The starting design was a 121-residue nanobody set against an RNA-binding protein from Alphaproteobacteria, possibly a single domain of it. All three CDRs and part of the framework met the target. Every structure and binding outcome here was computed, and none was measured.

Target sequence: MRLDNWLTRARFCKTRQQAHKIITGPGFRLNGRKIDKVHARVAEGDVLVMFHLGALAEIHVTTLPLRRGNADEARSCYIRKAV

Starting design: QVQLQESGGGLVQAGGSLRLSCAASGTTGSIDMAGWYRQAPGKEREFVAAITSDGEALYADSVKGRFTISRDNAKNTVYLQMNSLKPEDTAVYYCAVFLNVPGLKGLATYWGQGTQVTVSS

Backbone model:
């Protein structure tokens, strides 16, 4: 699944442009790697590191949603571990 | 086994400045990110600032514009310049380093022992 679609469906942002800013932002990692390209893909079991809710956090991807659901459905797509 | 040693804490009047240092030793390689957290009495530990290996910095909103994080890769040392200090900045400040570990998808995090910063009004 495209990472930018996952970020929007999981409610980290509202638009693909905002998702691209997250992906290129300081400290963003996919499975420990800094990403050069905003069209990267994500799978179940992948780990994102990002600045989220005022802190560095690990986002453990558990589900690839087919749509942008409500806030509860979005939170069910990942496990967040604040640093 | 990474060892972290903080220094530079102390007592300072409001509006004053302090510079914290964190020296890392025992590391096997490159530190991906390093940062500072703080904990005031009766509160949970909170993020203050972080810096990536390529020099990009992140700040908590409460310190943005007053604090500056930097690193010296040759010395394996991370600094926090704290200006315009307020009583609300009073806390134990902890250094953290985040290593890339082959085969680990998340962060390998190591913490220092902490250094006290007290800002009097």
């Amino acid at each position: 699944m495209r990472l930018d679609n996952w970020l929007t469906r999981a409610r980290f942002c509202k638009t693909r442009q905002q998702a691209h800013k997250i992906i290129t932002g300081p400290g963003f990692r996919l499975n420990g790697r800094k990403i050069d390209k905003v069209h990267a893909r994500v799978a179940e079991g992948d780990v994102l590191v990002m600045f989220h809710l005022g802190a560095l956090a690990e986002i453990h991807v558990t589900t690839l949603p087919l749509r942008r659901g409500n806030a509860d459905e979005a939170r069910s797509c990942y496990i967040r571990k604040a640093v | 086994q990474v060892q972290l040693q903080e220094s530079g804490g102390g007592l300072v009047q409001a509006g004053g400045s302090l510079r914290l240092s964190c020296a890392a030793s025992g590391t096997t390689g490159s530190i991906d990110m390093a940062g500072w957290y703080r904990q005031a009495p009766g509160k949970e530990r909170e993020f203050v600032a972080a810096i990536t290996s390529d020099g990009e910095a992140l700040y908590a909103d409460s310190v943005k514009g007053r604090f500056t994080i930097s690193r010296d890769n040759a010395k394996n040392t991370v600094y926090l310049q704290m200006n315009s200090l307020k009583p609300e900045d009073t806390a134990v400040y902890y250094c953290a380093v985040f290593l890339n570990v082959p085969g680990l998808k998340g962060l390998a995090t190591y913490w220092g022992q902490g250094t006290q910063v007290t800002v009097s009004s």

Numbering runs sequentially along each chain, not by an antibody scheme. The binder's Asp32 formed a salt bridge with target Arg29, while its Asp54 and Glu56 paired with target Lys34. Binder Phe47, Leu58 and Phe98 covered a hydrophobic patch spanning target Pro26, Phe51, Leu56 and Val83, and Lys105 hydrogen-bonded to the backbone of target Gly32 and Gly45. Each step changed the reference, meaning the best design so far.

## Step 1: positions 98 and 105

Under p.Phe98Val + p.Lys105Arg, predicted affinity moved sharply downward. In CDR3, Arg105 kept lysine's contacts and added a salt bridge with target Asp46. Val98, however, only grazed target Leu56 and no longer reached Val83, which framework Tyr37 also released. Valine may have been too short.

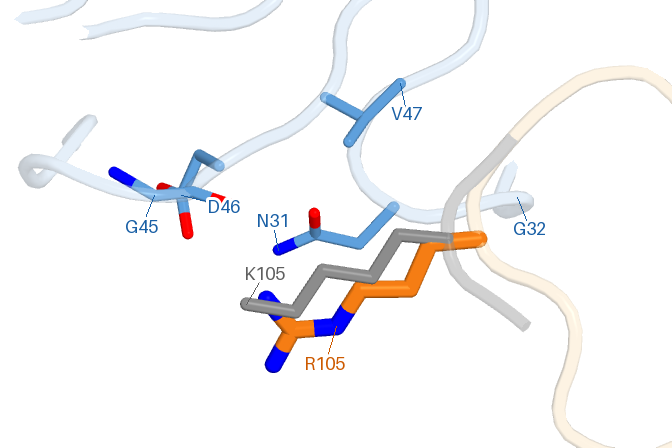
The p.Lys105Arg change beside target Asn31, Gly32 and Asp46, with the old side chain gray, the new one orange and target residues blue. Throughout, dashed lines are the polar contacts of just the one model drawn; the description keeps to bonds found in a majority of the models.

## Step 2: positions 33 and 105

Introduced into the reference, p.Met33Leu + p.Lys105Arg produced a loss in predicted binding. Arg105 again reached target Asp46, while Leu33 in CDR1 only brushed target Leu56, where methionine had packed. Neither change was tested alone, so the cause stayed open.

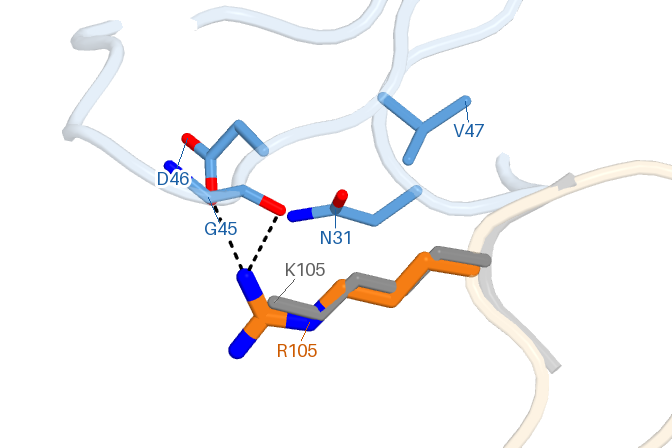
The p.Lys105Arg change near target Asn31, Asp46 and Val47.

## Step 3: positions 54 and 98

With p.Asp54Glu + p.Phe98Leu, the binder was predicted to bind more avidly. The longer Glu54 in CDR2 bridged to target Arg29 and lay against Lys34, although both salt bridges to that lysine lapsed. Leu98 kept target Val83 but gave up Leu56, which binder Phe47 and Leu58 picked up. Either change could have helped, and both were carried forward.

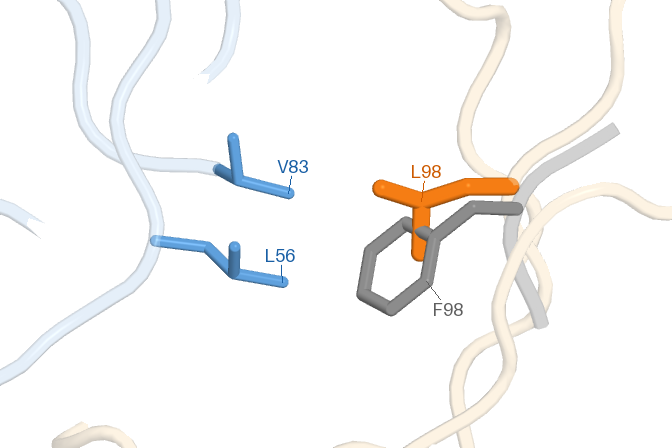
The p.Phe98Leu change with target Leu56 and Val83.

## Step 4: positions 33 and 58

With p.Met33Gln + p.Leu58Phe, the modelled grip was far worse. Gln33 hydrogen-bonded to the backbone of target Gly27 but stopped packing on Arg29. Phe58 retained only Phe51 of leucine's three target partners, and binder Lys105 lost both backbone hydrogen bonds. The ring may have fitted the patch poorly.

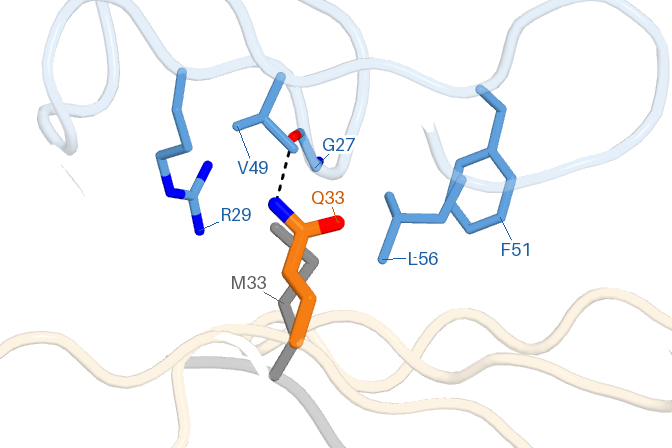
The p.Met33Gln change among target Gly27, Arg29 and Leu56.

## Step 5: positions 32 and 54

Under p.Asp32Leu + p.Glu54Ala, computed affinity fell steeply. Both acids had paired with target Arg29. Their uncharged replacements made almost no contact and the binder adopted a different pose, suggesting that the salt bridges had helped orient it.

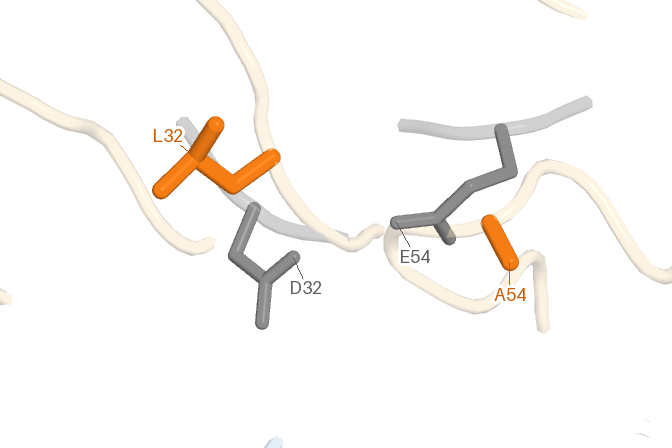
The p.Asp32Leu + p.Glu54Ala changes, with the old binder laid onto the new pose and no target residue close enough to draw.

## Step 6: positions 33 and 100

Added to the reference, p.Met33Ile + p.Asn100Ser produced a predicted gain in binding. Ile33 touched target Gly27, Arg29 and Leu56 more lightly than methionine had. In CDR3, Ser100 turned a glancing contact with target Gly32 into a hydrogen bond to its backbone, and binder Leu107 packed there too. That may have outweighed the loss of the bond from Lys105 to target Gly45. Both changes were kept.

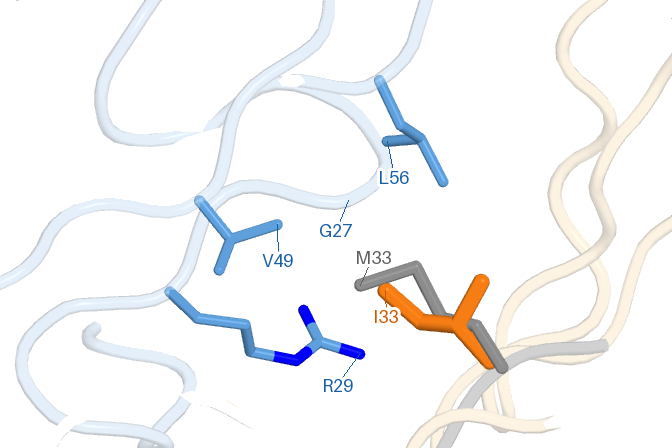
The p.Met33Ile change near target Gly27, Arg29 and Leu56.

## Step 7: positions 28 and 56

With p.Thr28Lys + p.Glu56Arg, the binder was expected to bind much as before. CDR1 position 28 made no steady contact either way. Arg56 still packed on target Pro26 and added a hydrogen bond to the Thr24 backbone, but its positive charge sat near target Lys34, perhaps cancelling the benefit. The reference stood.

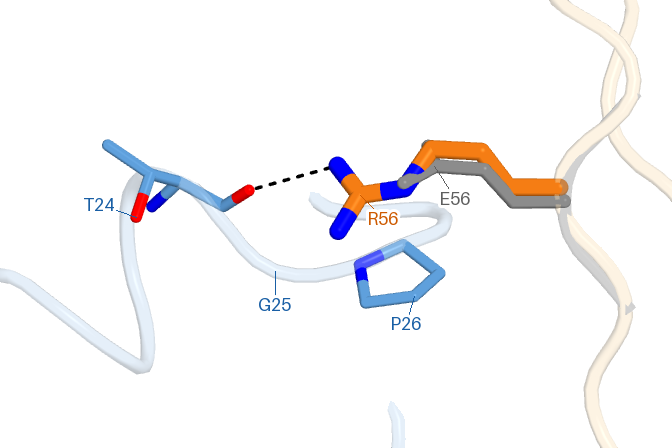
The p.Glu56Arg change beside target Thr24, Gly25 and Pro26.

## Step 8: positions 56 and 100

With p.Glu56Met + p.Ser100Asn, the predicted grip was worse. Met56 packed on target Pro26 just as glutamate had. Restoring Asn100 removed the hydrogen bond to target Gly32, and binder Leu107 lost its packing there, hinting that the smaller serine suited this spot better.

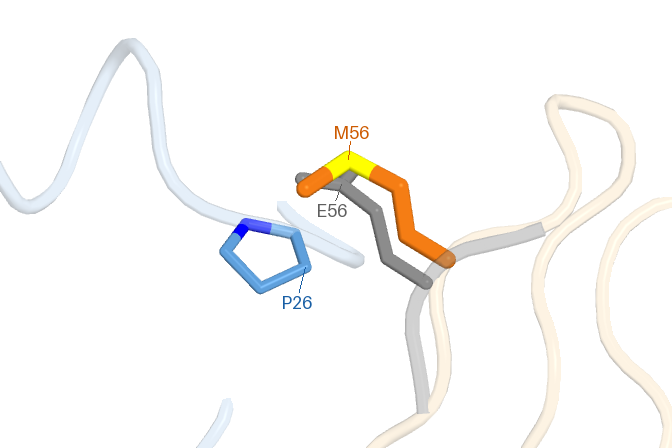
The p.Glu56Met change next to target Pro26.

## Step 9: positions 98 and 109

Under p.Leu98Tyr + p.Thr109Asn, predicted affinity dropped a long way. Tyr98 packed on both target Leu56 and Val83, while Asn109 lost threonine's faint touch on Val83. Binder Phe47 came away from target Leu56, and Leu107 from target Gly32, so the larger ring may have unsettled the fit.

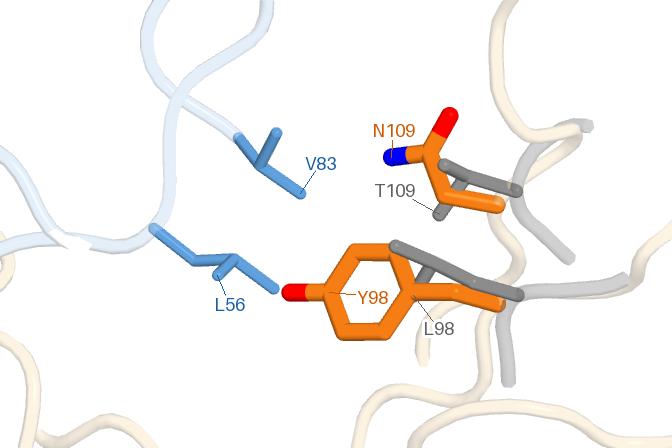
The p.Leu98Tyr + p.Thr109Asn changes with target Leu56 and Val83.

## Step 10: positions 33 and 105

Introduced into the reference, p.Ile33Phe + p.Lys105Tyr produced a large loss in modelled binding. Phe33 packed more extensively than isoleucine, reaching target Val49. Tyr105 still lay on target Asn31 and Val47 but lacked the backbone bond to Gly32 and the salt bridge that lysine had by then formed with Asp46. The extra packing apparently could not replace those polar links.

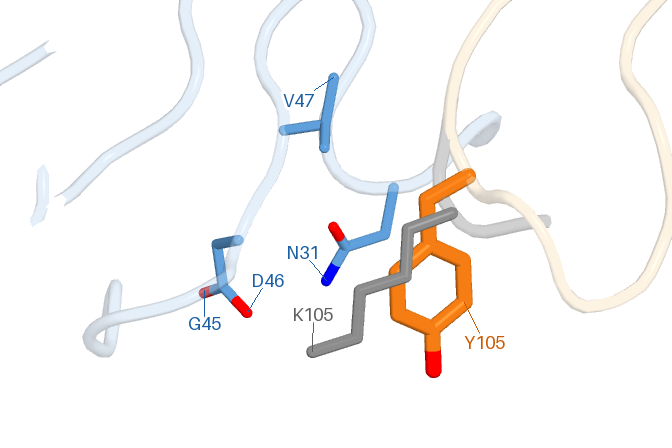
The p.Lys105Tyr change near target Asn31, Asp46 and Val47.

## Step 11: positions 55, 56 and 106

With p.Gly55Leu + p.Glu56Arg + p.Gly106Ser, the binder was predicted to bind more avidly. Leu55 made no steady contact, and Ser106 added only a light touch on target His60. Arg56 again bonded to target Thr24, and Lys105 regained target Gly45. Since Arg56 had brought no net gain in step 7, the contacts did not settle the cause. All three changes were carried forward.

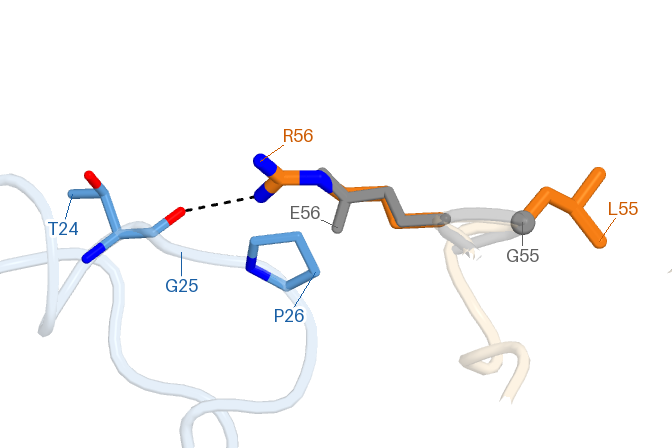
The p.Gly55Leu + p.Glu56Arg changes with target Thr24, Gly25 and Pro26.

## Step 12: positions 100, 105 and 107

With p.Ser100Ile + p.Lys105Glu + p.Leu107Arg, the computed grip was far worse, and the binder could not be placed reliably. The changes removed serine's hydroxyl, put an acid where lysine had paired with target Asp46, and gave a charge to the position that had packed on target Val49. Any of these could have disrupted CDR3.

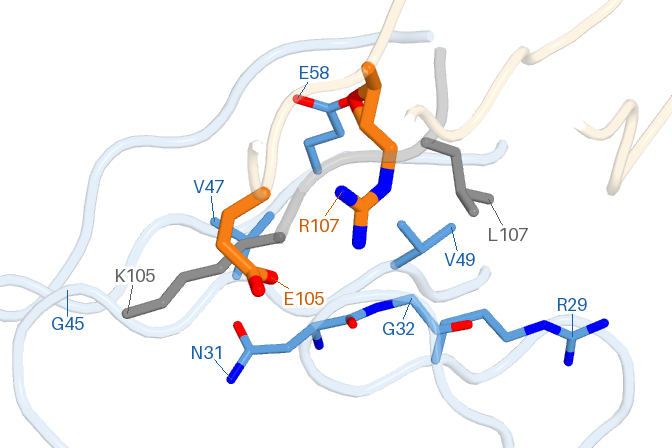
The p.Lys105Glu + p.Leu107Arg changes with target Gly32, Val47 and Val49.

## Step 13: positions 99 and 105

Under p.Leu99Ile + p.Lys105Arg, predicted affinity hardly moved, and the reference stayed. Position 99 had no steady target contact before or after. Arg105 preserved all of lysine's interactions and added packing on target Gly45. Either basic residue seemed to serve, which pointed to the accompanying changes as the likelier trouble in steps 1 and 2.

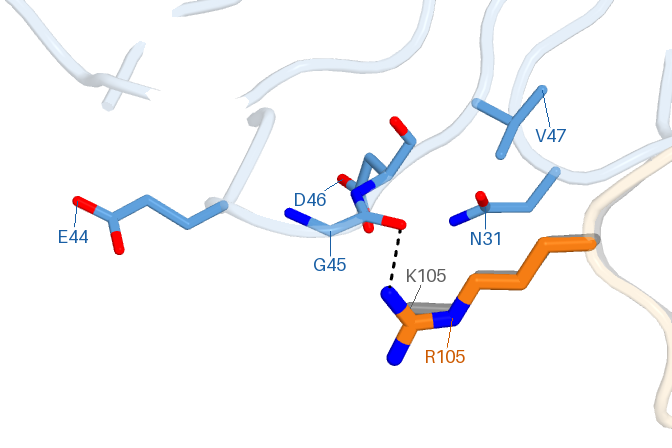
The p.Lys105Arg change among target Asn31, Gly45, Asp46 and Val47.

## Step 14: positions 58 and 105

Placed in the reference, p.Leu58Tyr + p.Lys105Leu produced a heavy loss in predicted binding. Like phenylalanine earlier, Tyr58 kept target Phe51 but lost Pro26 and Leu56. Leu105 held the backbone bond to target Gly32 but, lacking a charged tip, dropped the links to Gly45 and Asp46. Both changes plausibly contributed.

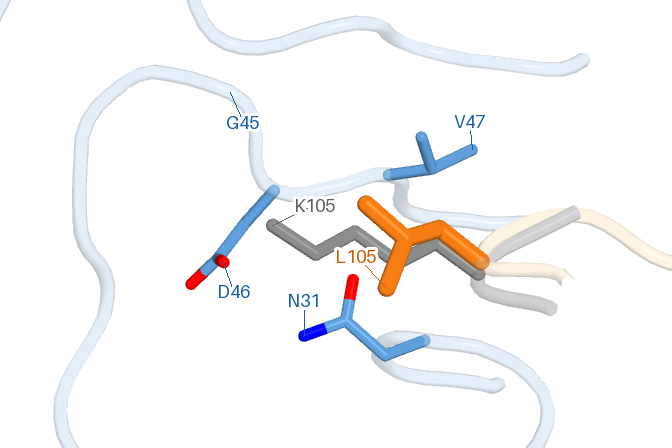
The p.Lys105Leu change near target Gly45, Asp46 and Val47.

## Step 15: positions 56 and 59

With p.Arg56Asn + p.Tyr59His, the binder was expected to bind less avidly. The shorter Asn56 stayed on target Pro26 but no longer bonded to Thr24, and His59 lost tyrosine's slight contact with target Phe51. Binder Phe47 also came off target Phe51 and Leu56, so looser hydrophobic packing may have mattered.

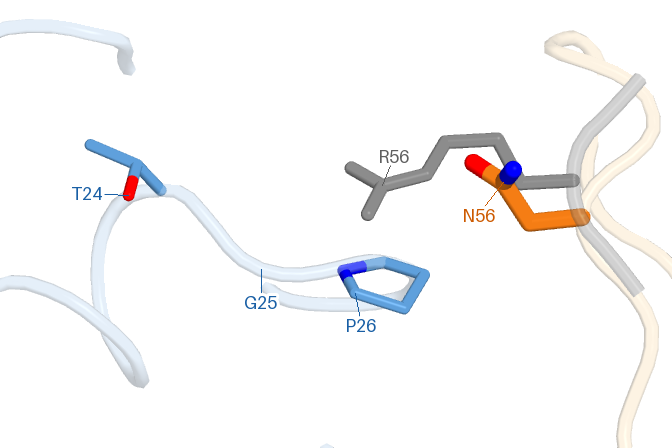
The p.Arg56Asn change beside target Thr24, Gly25 and Pro26.

## Step 16: positions 106 and 108

With p.Ser106Arg + p.Ala108Pro, the modelled grip was better. Where serine had only skimmed target Val47, Glu58 and His60, Arg106 packed on all three and formed a salt bridge with Glu58. Pro108 made no steady contact but may have stiffened CDR3. Although Ser100 lost its bond to target Gly32, both changes were kept.

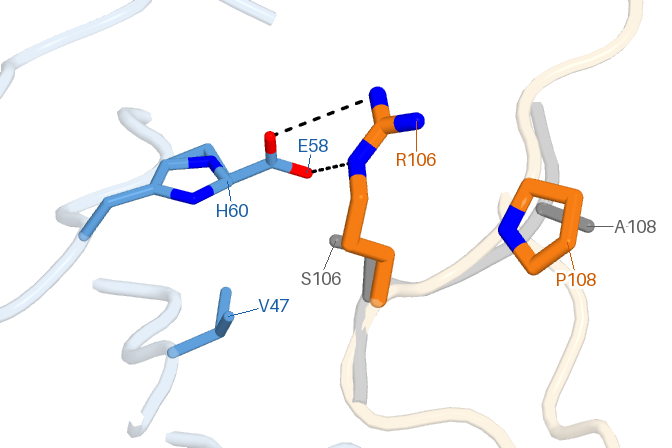
The p.Ser106Arg + p.Ala108Pro changes with target Val47, Glu58 and His60.

## What this target wants

The best design came from step 16, with a confidently modelled interface and predicted binding far better than the start. It carried p.Met33Ile + p.Asp54Glu + p.Gly55Leu + p.Glu56Arg + p.Phe98Leu + p.Asn100Ser + p.Gly106Arg + p.Ala108Pro.

Final design: QVQLQESGGGLVQAGGSLRLSCAASGTTGSIDIAGWYRQAPGKEREFVAAITSELRALYADSVKGRFTISRDNAKNTVYLQMNSLKPEDTAVYYCAVLLSVPGLKRLPTYWGQGTQVTVSS

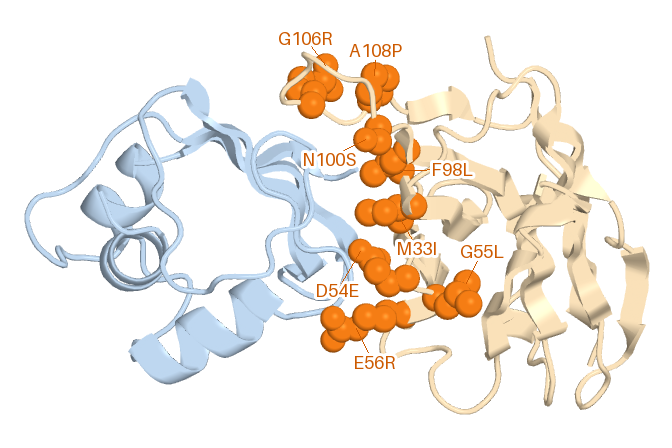
The whole final complex, with the target pale blue, the binder pale orange and side chains that differ from the start as orange spheres.

Changes always came in groups, so preferences at single positions are inferences. The predictions favor complementary charges: acids at binder positions 32 and 54 facing target Arg29 and Lys34, lysine or arginine at 105 facing target Asp46, and arginine at 106 facing target Glu58. They also favor leucines at binder positions 58, 98 and 107, which join framework Tyr37 and Phe47 in covering the target's hydrophobic surface. Binder Ile33, Ser100 and Arg56, the last bonded to the target's Thr24 backbone, have more tentative support.

The predictions argue against removing both acids, losing the positive charge at 105, placing an aromatic ring at 58, or using valine or tyrosine at 98.